The target was a phenazine biosynthesis PhzF family protein.

Target sequence: MSRPFRLVDVFGTEPLTGNPLAVVTDAEGLTTDAMQAIAAWLNFSETAFLLPPTDPAADYRVRIFTMAQELPFAGHPTLGSAHAWLEAGGEPKRDGVIVQQCGVGPVTLRRDGDRLAFAAPPLLRGGRPDEADIARVAGLLRIDRTAIVDAAWADNGPGWIAVMLESAAAVLAVEPVRHHPEPVDIGIVGPHPPGAAVAFELRGLFTDAHGGLIEDPVTGSLNASVGQWLFASGRASGRYVAAQGTRLGRTGRIHVSQDEAGQVWVAGATRTVFSGRTHDLREPRPSDGEPSAPLRQQPIEQGEPHRYVAPIRRLRRA

Starting minibinder sequence: LVLSPEKRRKLDRFIEYAADFLEELEEFAASGDDSPEAVAEAEADAERLTYALRLAQFYIDNPDRQ

Co-folded model of the target and the binder:
């Protein structure tokens, strides 16, 4: 069955400057194995598959695959999928709101001018890290501990620890270690001068499956949780624009805002660069019993589930 | 994400604990005996816990493909 297909550029300032997303806008009838095989073959960071919703409140359902596994949610695929759904003639059930069904349940989107925005997921762990954690991060970043002017847990699943440096220039100057034997997810944040086109510079570093400490070009989860931190701490108010991916030659621009109810919204530009149709996509047959080759590239690591819940101790029992 | 037997057991324990606690938060918020601030805080905690439960359930239902 031939299926509509799009390549959508997300978070870029111009075409081809963001993070691309492949979207199969009519994926009904594809098996999980077929979706995974398509995503692995396409070799993008993620591929999204749009389906009829099973939740009557949702406008569409999306399944998001890296080259190696399915994800329950991801930021730029959420924006790119909504963009592709609208272009395919999708009509939201409620004015002003788009409701995506995915592995974490419903995710709300809205328009933010010419951009789409998603509601930031809840912060699972916040607050100030202990001094040992901050010192460890300074060591991994190869900077003096005194260069870190503030820090917070910014965990909405991956387990980000975010550190504030004195300036965007300081953020861009960081030369972190190349390897670390244990999982870490580090956000680096620094303000641009007053009056600059962007308010903050961000870098997201994480350990891959081989212990390499690598940089993510544009990180939806980090910008969402850092946004919650910056608004809560008074370091930002109303809205701001963040830059990410600068060290990688990308022009990621993330528009972060807080509404009157306190909900943080994460917005980015979306642009279709290619559109067309697939040819027949048949489920791959198992070809034989050959041993699996080692993966050449591991997916971007997400936080372990046990890391995203802090105990809640204030509630009395009846 | 590779789901070892140890990590699976941690997820199972978390889900059990969190489901009980979520029920308590919902009862607290519905009681009507507490300040609007305490109710809003319990509702925010319930939202956060609901999200964490969905993440945990997703990883149990969708282990890594190798």
């Amino acid at each position: 069955m031939s299926r509509p297909f799009r390549l959508v550029d997300v978070f870029g300032t111009e075409p081809l400057t963001g993070n691309p997303l492949a979207v199969v806008t009519d994926a009904e009838g594809l098996t999980t194995d077929a979706m995974q095989a398509i995503a692995a073959w396409l070799n993008f960071s993620e591929t999204a598959f749009l389906l009829p919703p099973t939740d009557p409140a949702a406008d569409y359902r999306v399944r998001i695959f890296t080259m190696a596994q399915e994800l329950p949610f991801a930021g730029h695929p959420t924006l790119g999928s909504a963009h592709a759904w609208l272009e395919a003639g999708g009509e939201p059930k409620r004015d002003g709101v788009i409701v995506q069904q995915c592995g974490v349940g419903p995710v709300t989107l809205r328009r933010d001018g010419d951009r789409l925005a998603f509601a930031a997921p809840p912060l699972l762990r916040g607050g100030r890290p202990d001094e040992a954690d901050i010192a460890r991060v300074a060591g991994l970043l190869r900077i003096d501990r005194t260069a870190i002017v503030d820090a917070a847990w910014a965990d909405n699943g991956p387990g980000w620890i975010a550190v504030m440096l004195e300036s965007a220039a300081a953020v861009l100057a960081v030369e972190p270690v190349r390897h670390h034997p244990e999982p870490v997810d580090i956000g680096i944040v620094g303000p641009h001068p007053p009056g600059a086109a962007v308010a903050f510079e961000l870098r997201g570093l994480f350990t891959d499956a081989h212990g390499g400490l690598i940089e993510d070009p544009v990180t939806g989860s980090l910008n969402a949780s850092v946004g919650q931190w910056l608004f809560a701490s008074g370091r930002a108010s109303g809205r701001y624009v963040a830059a990410q991916g600068t060290r990688l030659g990308r022009t990621g621009r993330i528009h972060v805002s807080q509404d009157e109810a306190g909900q943080v919204w994460v917005a980015g530009a979306t642009r279709t660069v290619f559109s067309g149709r697939t040819h027949d996509l048949r489920e791959p047959r198992p070809s034989d019993g050959e041993p699996s080759a080692p993966l050449r590239q591991q997916p971007i690591e997400q936080g372990e589930p046990h890391r995203y819940v802090a105990p809640i101790r204030r509630l009395r029992r009846a | 994400l590779v789901l070892s037997p140890e990590k699976r057991r941690k997820l199972d324990r978390f889900i059990e604990y969190a489901a009980d606690f979520l029920e308590e938060l919902e009862e607290f918020a519905a009681s009507g005996d507490d300040s609007p601030e305490a109710v809003a805080e319990a509702e925010a905690d319930a939202e956060r816990l609901t999200y964490a439960l969905r993440l945990a359930q997703f990883y149990i239902d969708n282990p890594d493909r190798q």

All structures and mutational effects described here were predicted by computation, not measured.

The first mutant was F28L+R65T. In the starting binder, F28 on helix 1 rested against target L315, and R65, in the terminal loop, formed a salt bridge with target D33. The bottom line was unaffected predicted binding, so the starting sequence remained the working design. The binder shifted, and neither new residue found a lasting partner, which suggested that the two contacts were dispensable in this setting.

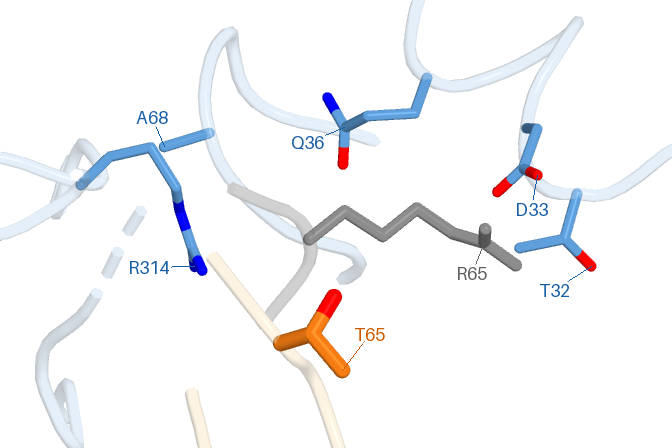
R65T near target T32, D33 and Q36, with the old side chain in gray, the new one in orange and target residues in blue. Each close-up shows one of several predicted models, with close polar atoms joined by dashes; the description keeps to bonds found in a majority of the models.

F14H changed a helix 1 phenylalanine that lay against target V309. The consequence was greatly weakened predicted binding, and the mutation was dropped. The mutant could not be placed reliably on the target. Histidine is smaller and more polar than phenylalanine, and the starting arrangement may have depended on a nonpolar contact here.

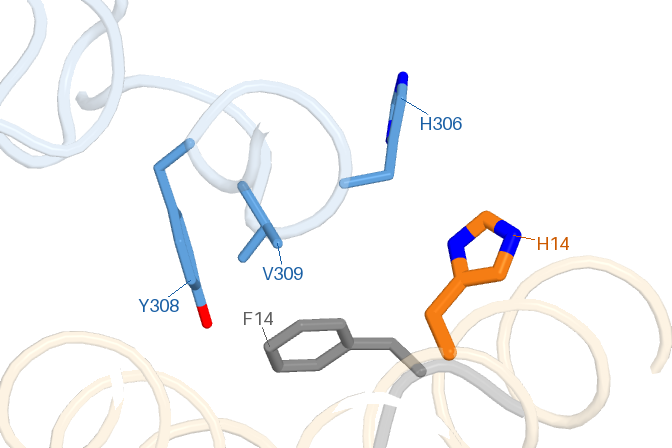
F14H overlaid on the earlier design's pose, beside target H306, Y308 and V309.

L55Y+Y59N altered helix 2, where L55 touched target P72, V104 and Y308, and Y59 touched target P305. The pair was a predicted improvement and became the working design. In a shifted pose, Y55 kept target P72 and V104 and reached G157, while N59 only grazed P72. Binder E47 and R48 lost their packing against target P122 and L123, respectively. The longer aromatic side chain at position 55 may have spanned the target's loops better, although neither mutation was tested alone.

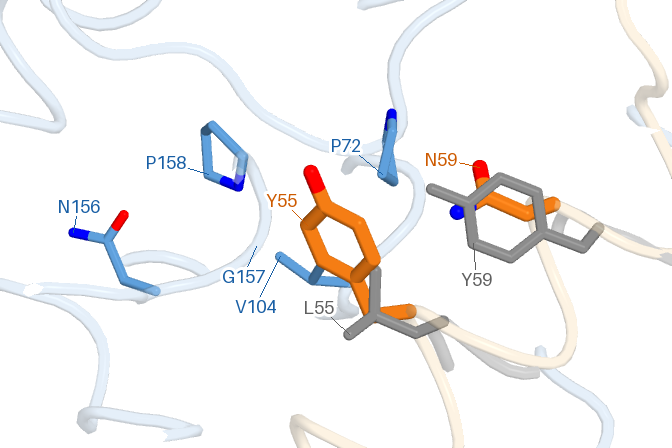
L55Y+Y59N among target P72, V104 and G157, with the old binder overlaid on the new pose.

K10F+F14H replaced two helix 1 residues that had no stable target contact in the new working design. The mutant was computed to bind worse and was set aside. Neither replacement engaged the target. As the binder moved, its Y51 gained packing against target N156 and its R65 left target Q36, but these changes did not clearly explain the loss.

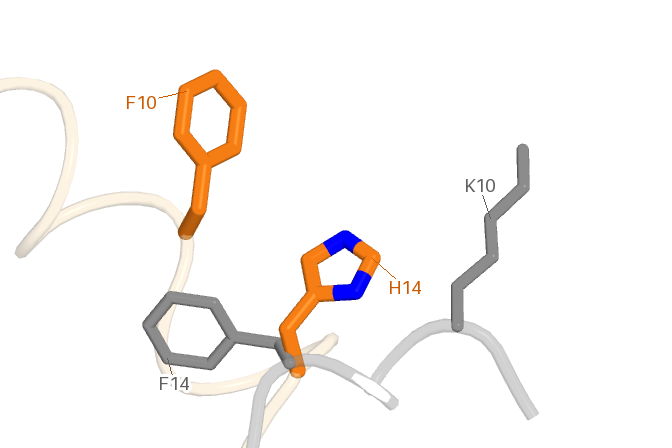
K10F+F14H, with no target residue near enough to be drawn.

D20E+D64Y lengthened a helix 1 aspartate that had no steady partner on the target and replaced a loop aspartate that brushed target A68 and Q69. The result was much poorer predicted binding, and both mutations were discarded. No dependable pose emerged. A bulky ring at position 64 might have crowded the edge of the interface, but an effect of D20E could not be excluded.

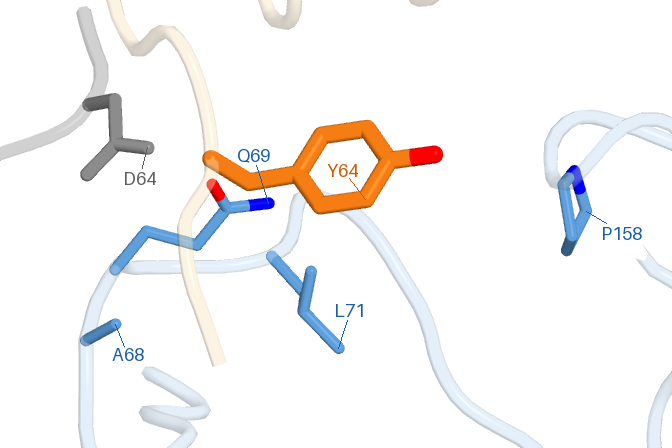
D64Y overlaid on the earlier design's pose, near target A68, Q69, L71 and P158.

F21L+Y55F+F58Y changed three aromatic residues. Binder F21 skimmed target R313, Y55 lay against target P72, V104 and G157, and F58 covered target E70, L71, P72 and G103. Modelled binding weakened sharply as a consequence, and the working design stood. With no trustworthy pose, the cause remained open. Removing a hydroxyl at 55, adding one at the closely packed 58, or losing the ring at 21 could each have contributed.

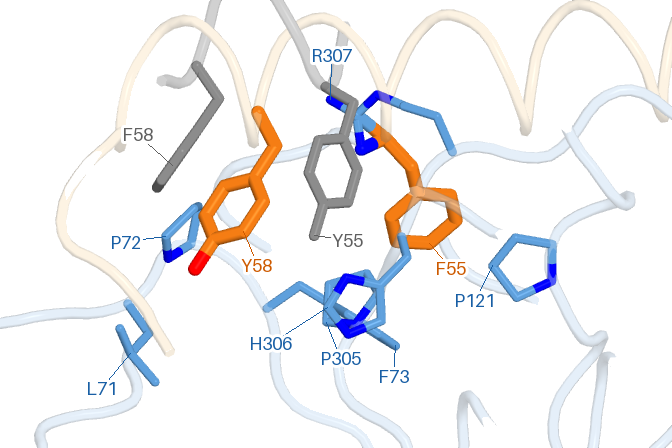
Y55F and F58Y, with target residues including L71, P72, F73 and P121.

I15M+L22I exchanged two hydrophobic helix 1 residues, neither in sustained contact with the target. The prediction showed essentially no change from the working design, which was retained. The pose moved, but the new side chains also stayed out of the interface, consistent with tolerance of conservative changes there.

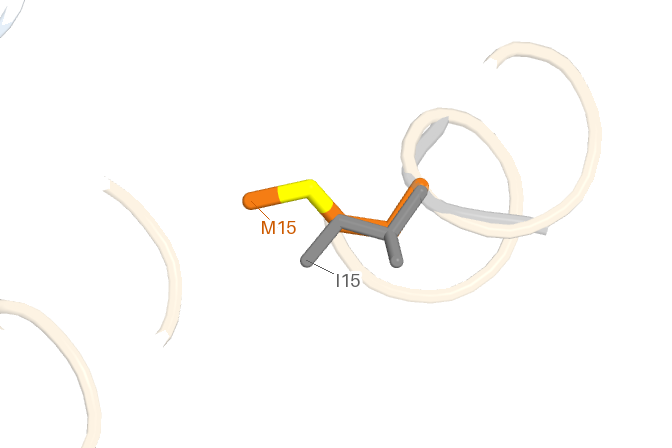
I15M, with the old binder overlaid on the new pose and no target residue close enough to show.

F14H was then made alone in the working design, where F14 no longer had a regular target contact. Mutant and parent were predicted to be about equivalent, and F14 was kept. After a shift, H14 lightly touched target V309 and A310. The mutation that had badly hurt the starting design was probably tolerated because the interface had stopped relying on F14. The comparison also implicated K10F, alone or together with H14, in the earlier decline of K10F+F14H.

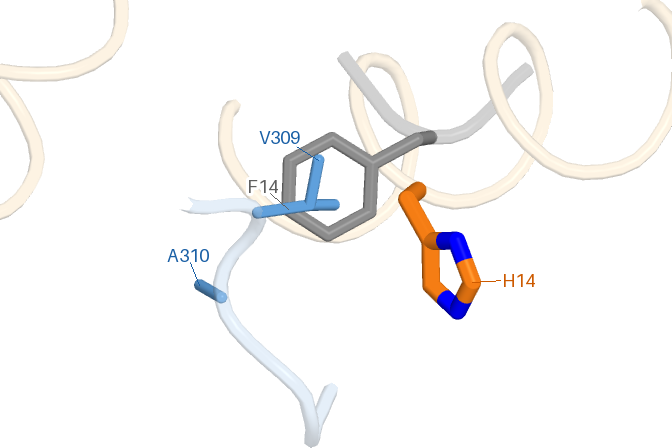
F14H beside target V309 and A310, with the old binder overlaid on the new pose.

E16H+R48Y+Q57G involved binder R48, which leaned on target P122, and two residues with no persistent target contact. The verdict was far poorer predicted binding, and none of the mutations was carried forward. The complex had no reliable geometry. Tyrosine may have fitted badly where the flexible arginine had been, or glycine may have destabilized helix 2, but the three effects could not be separated.

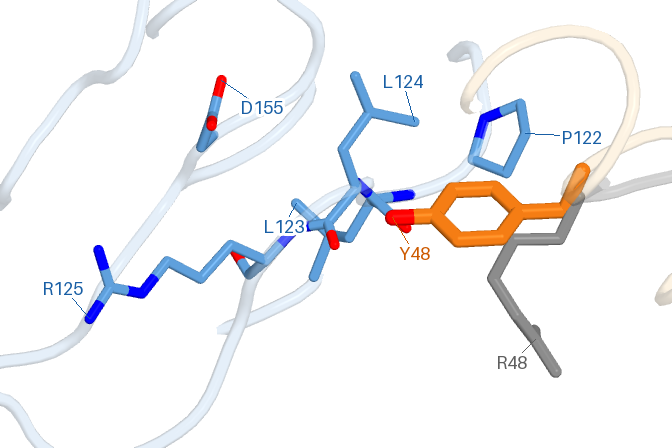
R48Y overlaid on the earlier design's pose, near target P122, L123 and L124.

F21Y+Y51V altered binder F21, in glancing contact with target R313, and Y51, which nestled among target V104, P121, P122 and L124 and hydrogen-bonded to the backbone of N156. The consequence was a large loss of expected binding, and the mutant was rejected. Its position on the target was uncertain. A short, branched valine could supply neither the reach nor the hydroxyl of tyrosine, making Y51V a plausible but unisolated cause.

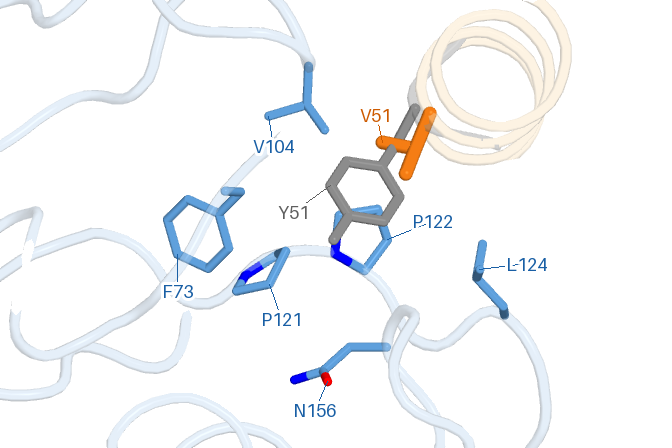
Y51V overlaid on the earlier design's pose, among target V104, P121, P122, L124 and N156.

K10F+L22Q+E24K changed three helix 1 residues that made no consistent contact with the target. This was a large predicted improvement, and the mutant became the working design. F10 just reached target G157, while Q22 and K24 remained unengaged. Elsewhere in the repositioned binder, R13 gained a salt bridge with target D155 and a hydrogen bond to the G157 backbone, and F14 settled against target L124. Binder Y51 lost its hydrogen bond to target N156, and R65 its packing against target Q36.

The benefit seemed to come from bringing existing helix 1 side chains onto the target. No single mutation could be credited, particularly since K10F had also appeared in a mutant that fared worse.

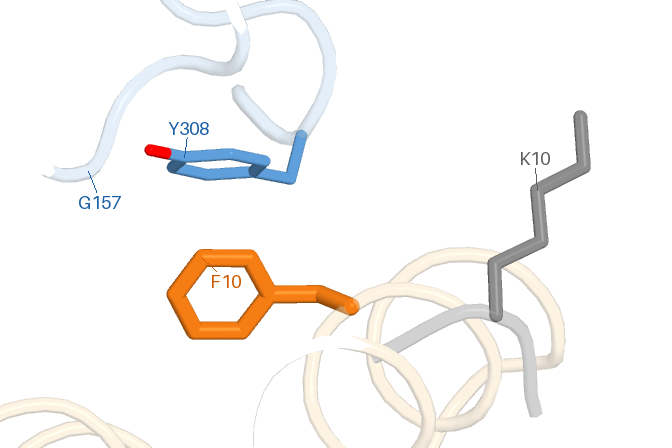
K10F near target G157 and Y308, with the old binder overlaid on the new pose.

F21I+R48L+R54S followed. Binder F21 now rested on target L124, R48 skirted target P122, L123 and L124, and R54 lay along target V104 and G105, hydrogen-bonding to the V104 backbone. Against the working design, the mutant was computed to be far worse and was abandoned. I21 lost contact with the target, and S54 kept only packing against V104. L48 did pack against target P122 and L124, and in the shifted pose binder F10 pressed onto target G157 and Y51 regained its bond to target N156, while E47 left target P122. The gains apparently could not offset the losses, including those of the shorter side chains at 21 and 54.

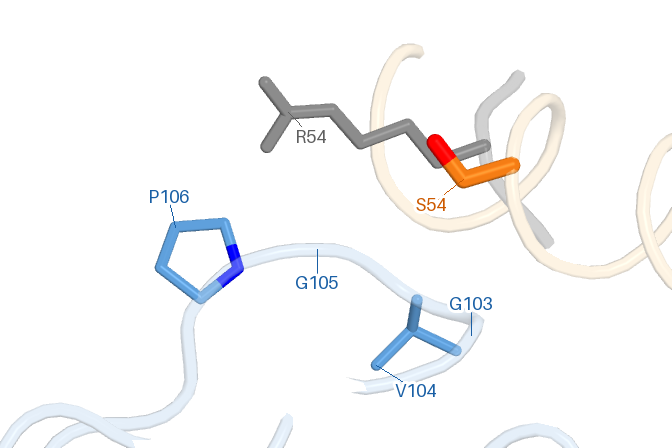
R54S beside target G103, V104, G105 and P106.

F14L replaced the binder ring that now sat against target L124 and G157. The bottom line was improved predicted binding, and the mutation joined the working design. L14 touched the same residues only lightly, but the pose adjusted so that binder F10 met target P158 and binder A52 met target L124. A smaller, still hydrophobic side chain probably allowed other parts of both helices to seat more closely.

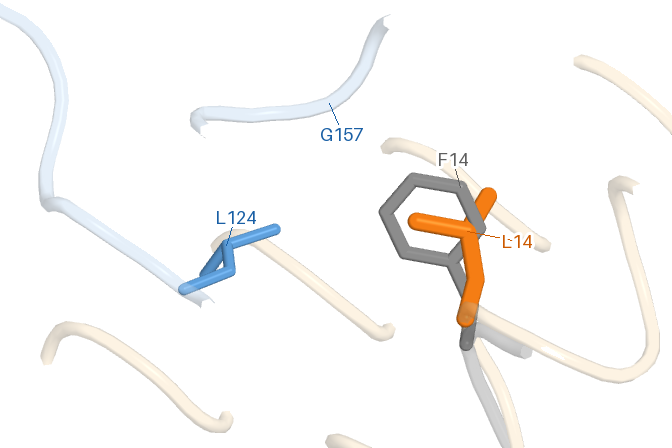
F14L next to target L124 and G157.

R13L+L14A+Y51L replaced the arginine bonded to target D155 and G157, the leucine grazing target L124 and G157, and the tyrosine lodged among target V104, P121, P122 and L124. The consequence was severely weakened predicted binding, and the working design was kept. L13 lay against target L124, A14 had no stable contact, and L51 no longer reached target P121. In the shifted pose, binder R9 took over the bonds to target D155 and G157, but F10 lost target P158, and Y17 lost both its packing against target R125 and its hydrogen bond to D155. Restoring the salt bridge from another helical turn thus appeared insufficient when the surrounding fit deteriorated, though each mutation's share was unknown.

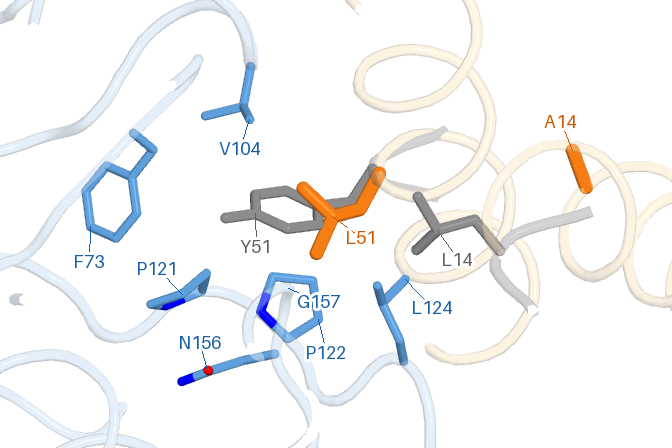
Y51L and L14A, with target residues including V104, P121, P122, L124 and G157.

The best design overall carried K10F+F14L+L22Q+E24K+L55Y+Y59N and was predicted to bind far better than the start, with a confidently modelled interface.

Final sequence: LVLSPEKRRFLDRLIEYAADFQEKLEEFAASGDDSPEAVAEAEADAERLTYALRYAQFNIDNPDRQ

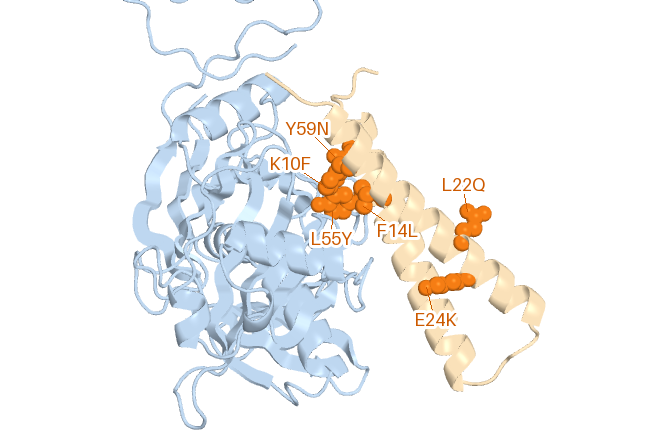
The whole final complex, with the target in pale blue, the binder in pale orange and side chains that differ from the start as orange spheres.

The predictions favored a binder that laid large side chains from helix 2 across the target's proline- and glycine-rich loops. Tyrosine at 51 covered target V104, P121, P122 and L124, tyrosine at 55 bridged P72, V104 and G157, and phenylalanine at 58 covered E70 to P72 and G103. A long arginine at 54 lay along target V104 and G105. On helix 1, they favored arginine at 13 for target D155 and the G157 backbone, with aromatic rings at 10 for G157 and P158, at 17 for L124, R125 and D155, and at 21 for L124. Once that helix was engaged, leucine suited position 14 better than phenylalanine, a preference isolated by a single mutation.

The changes to avoid, on the evidence of combined mutants, were shortening binder residues 21, 51 or 54, removing the charge at 13, and swapping tyrosine and phenylalanine between 55 and 58. The peripheral salt bridge from binder R65 appeared less important, at least in the starting design. Above all, the predictions favored side chains that let both helices sit against the target together.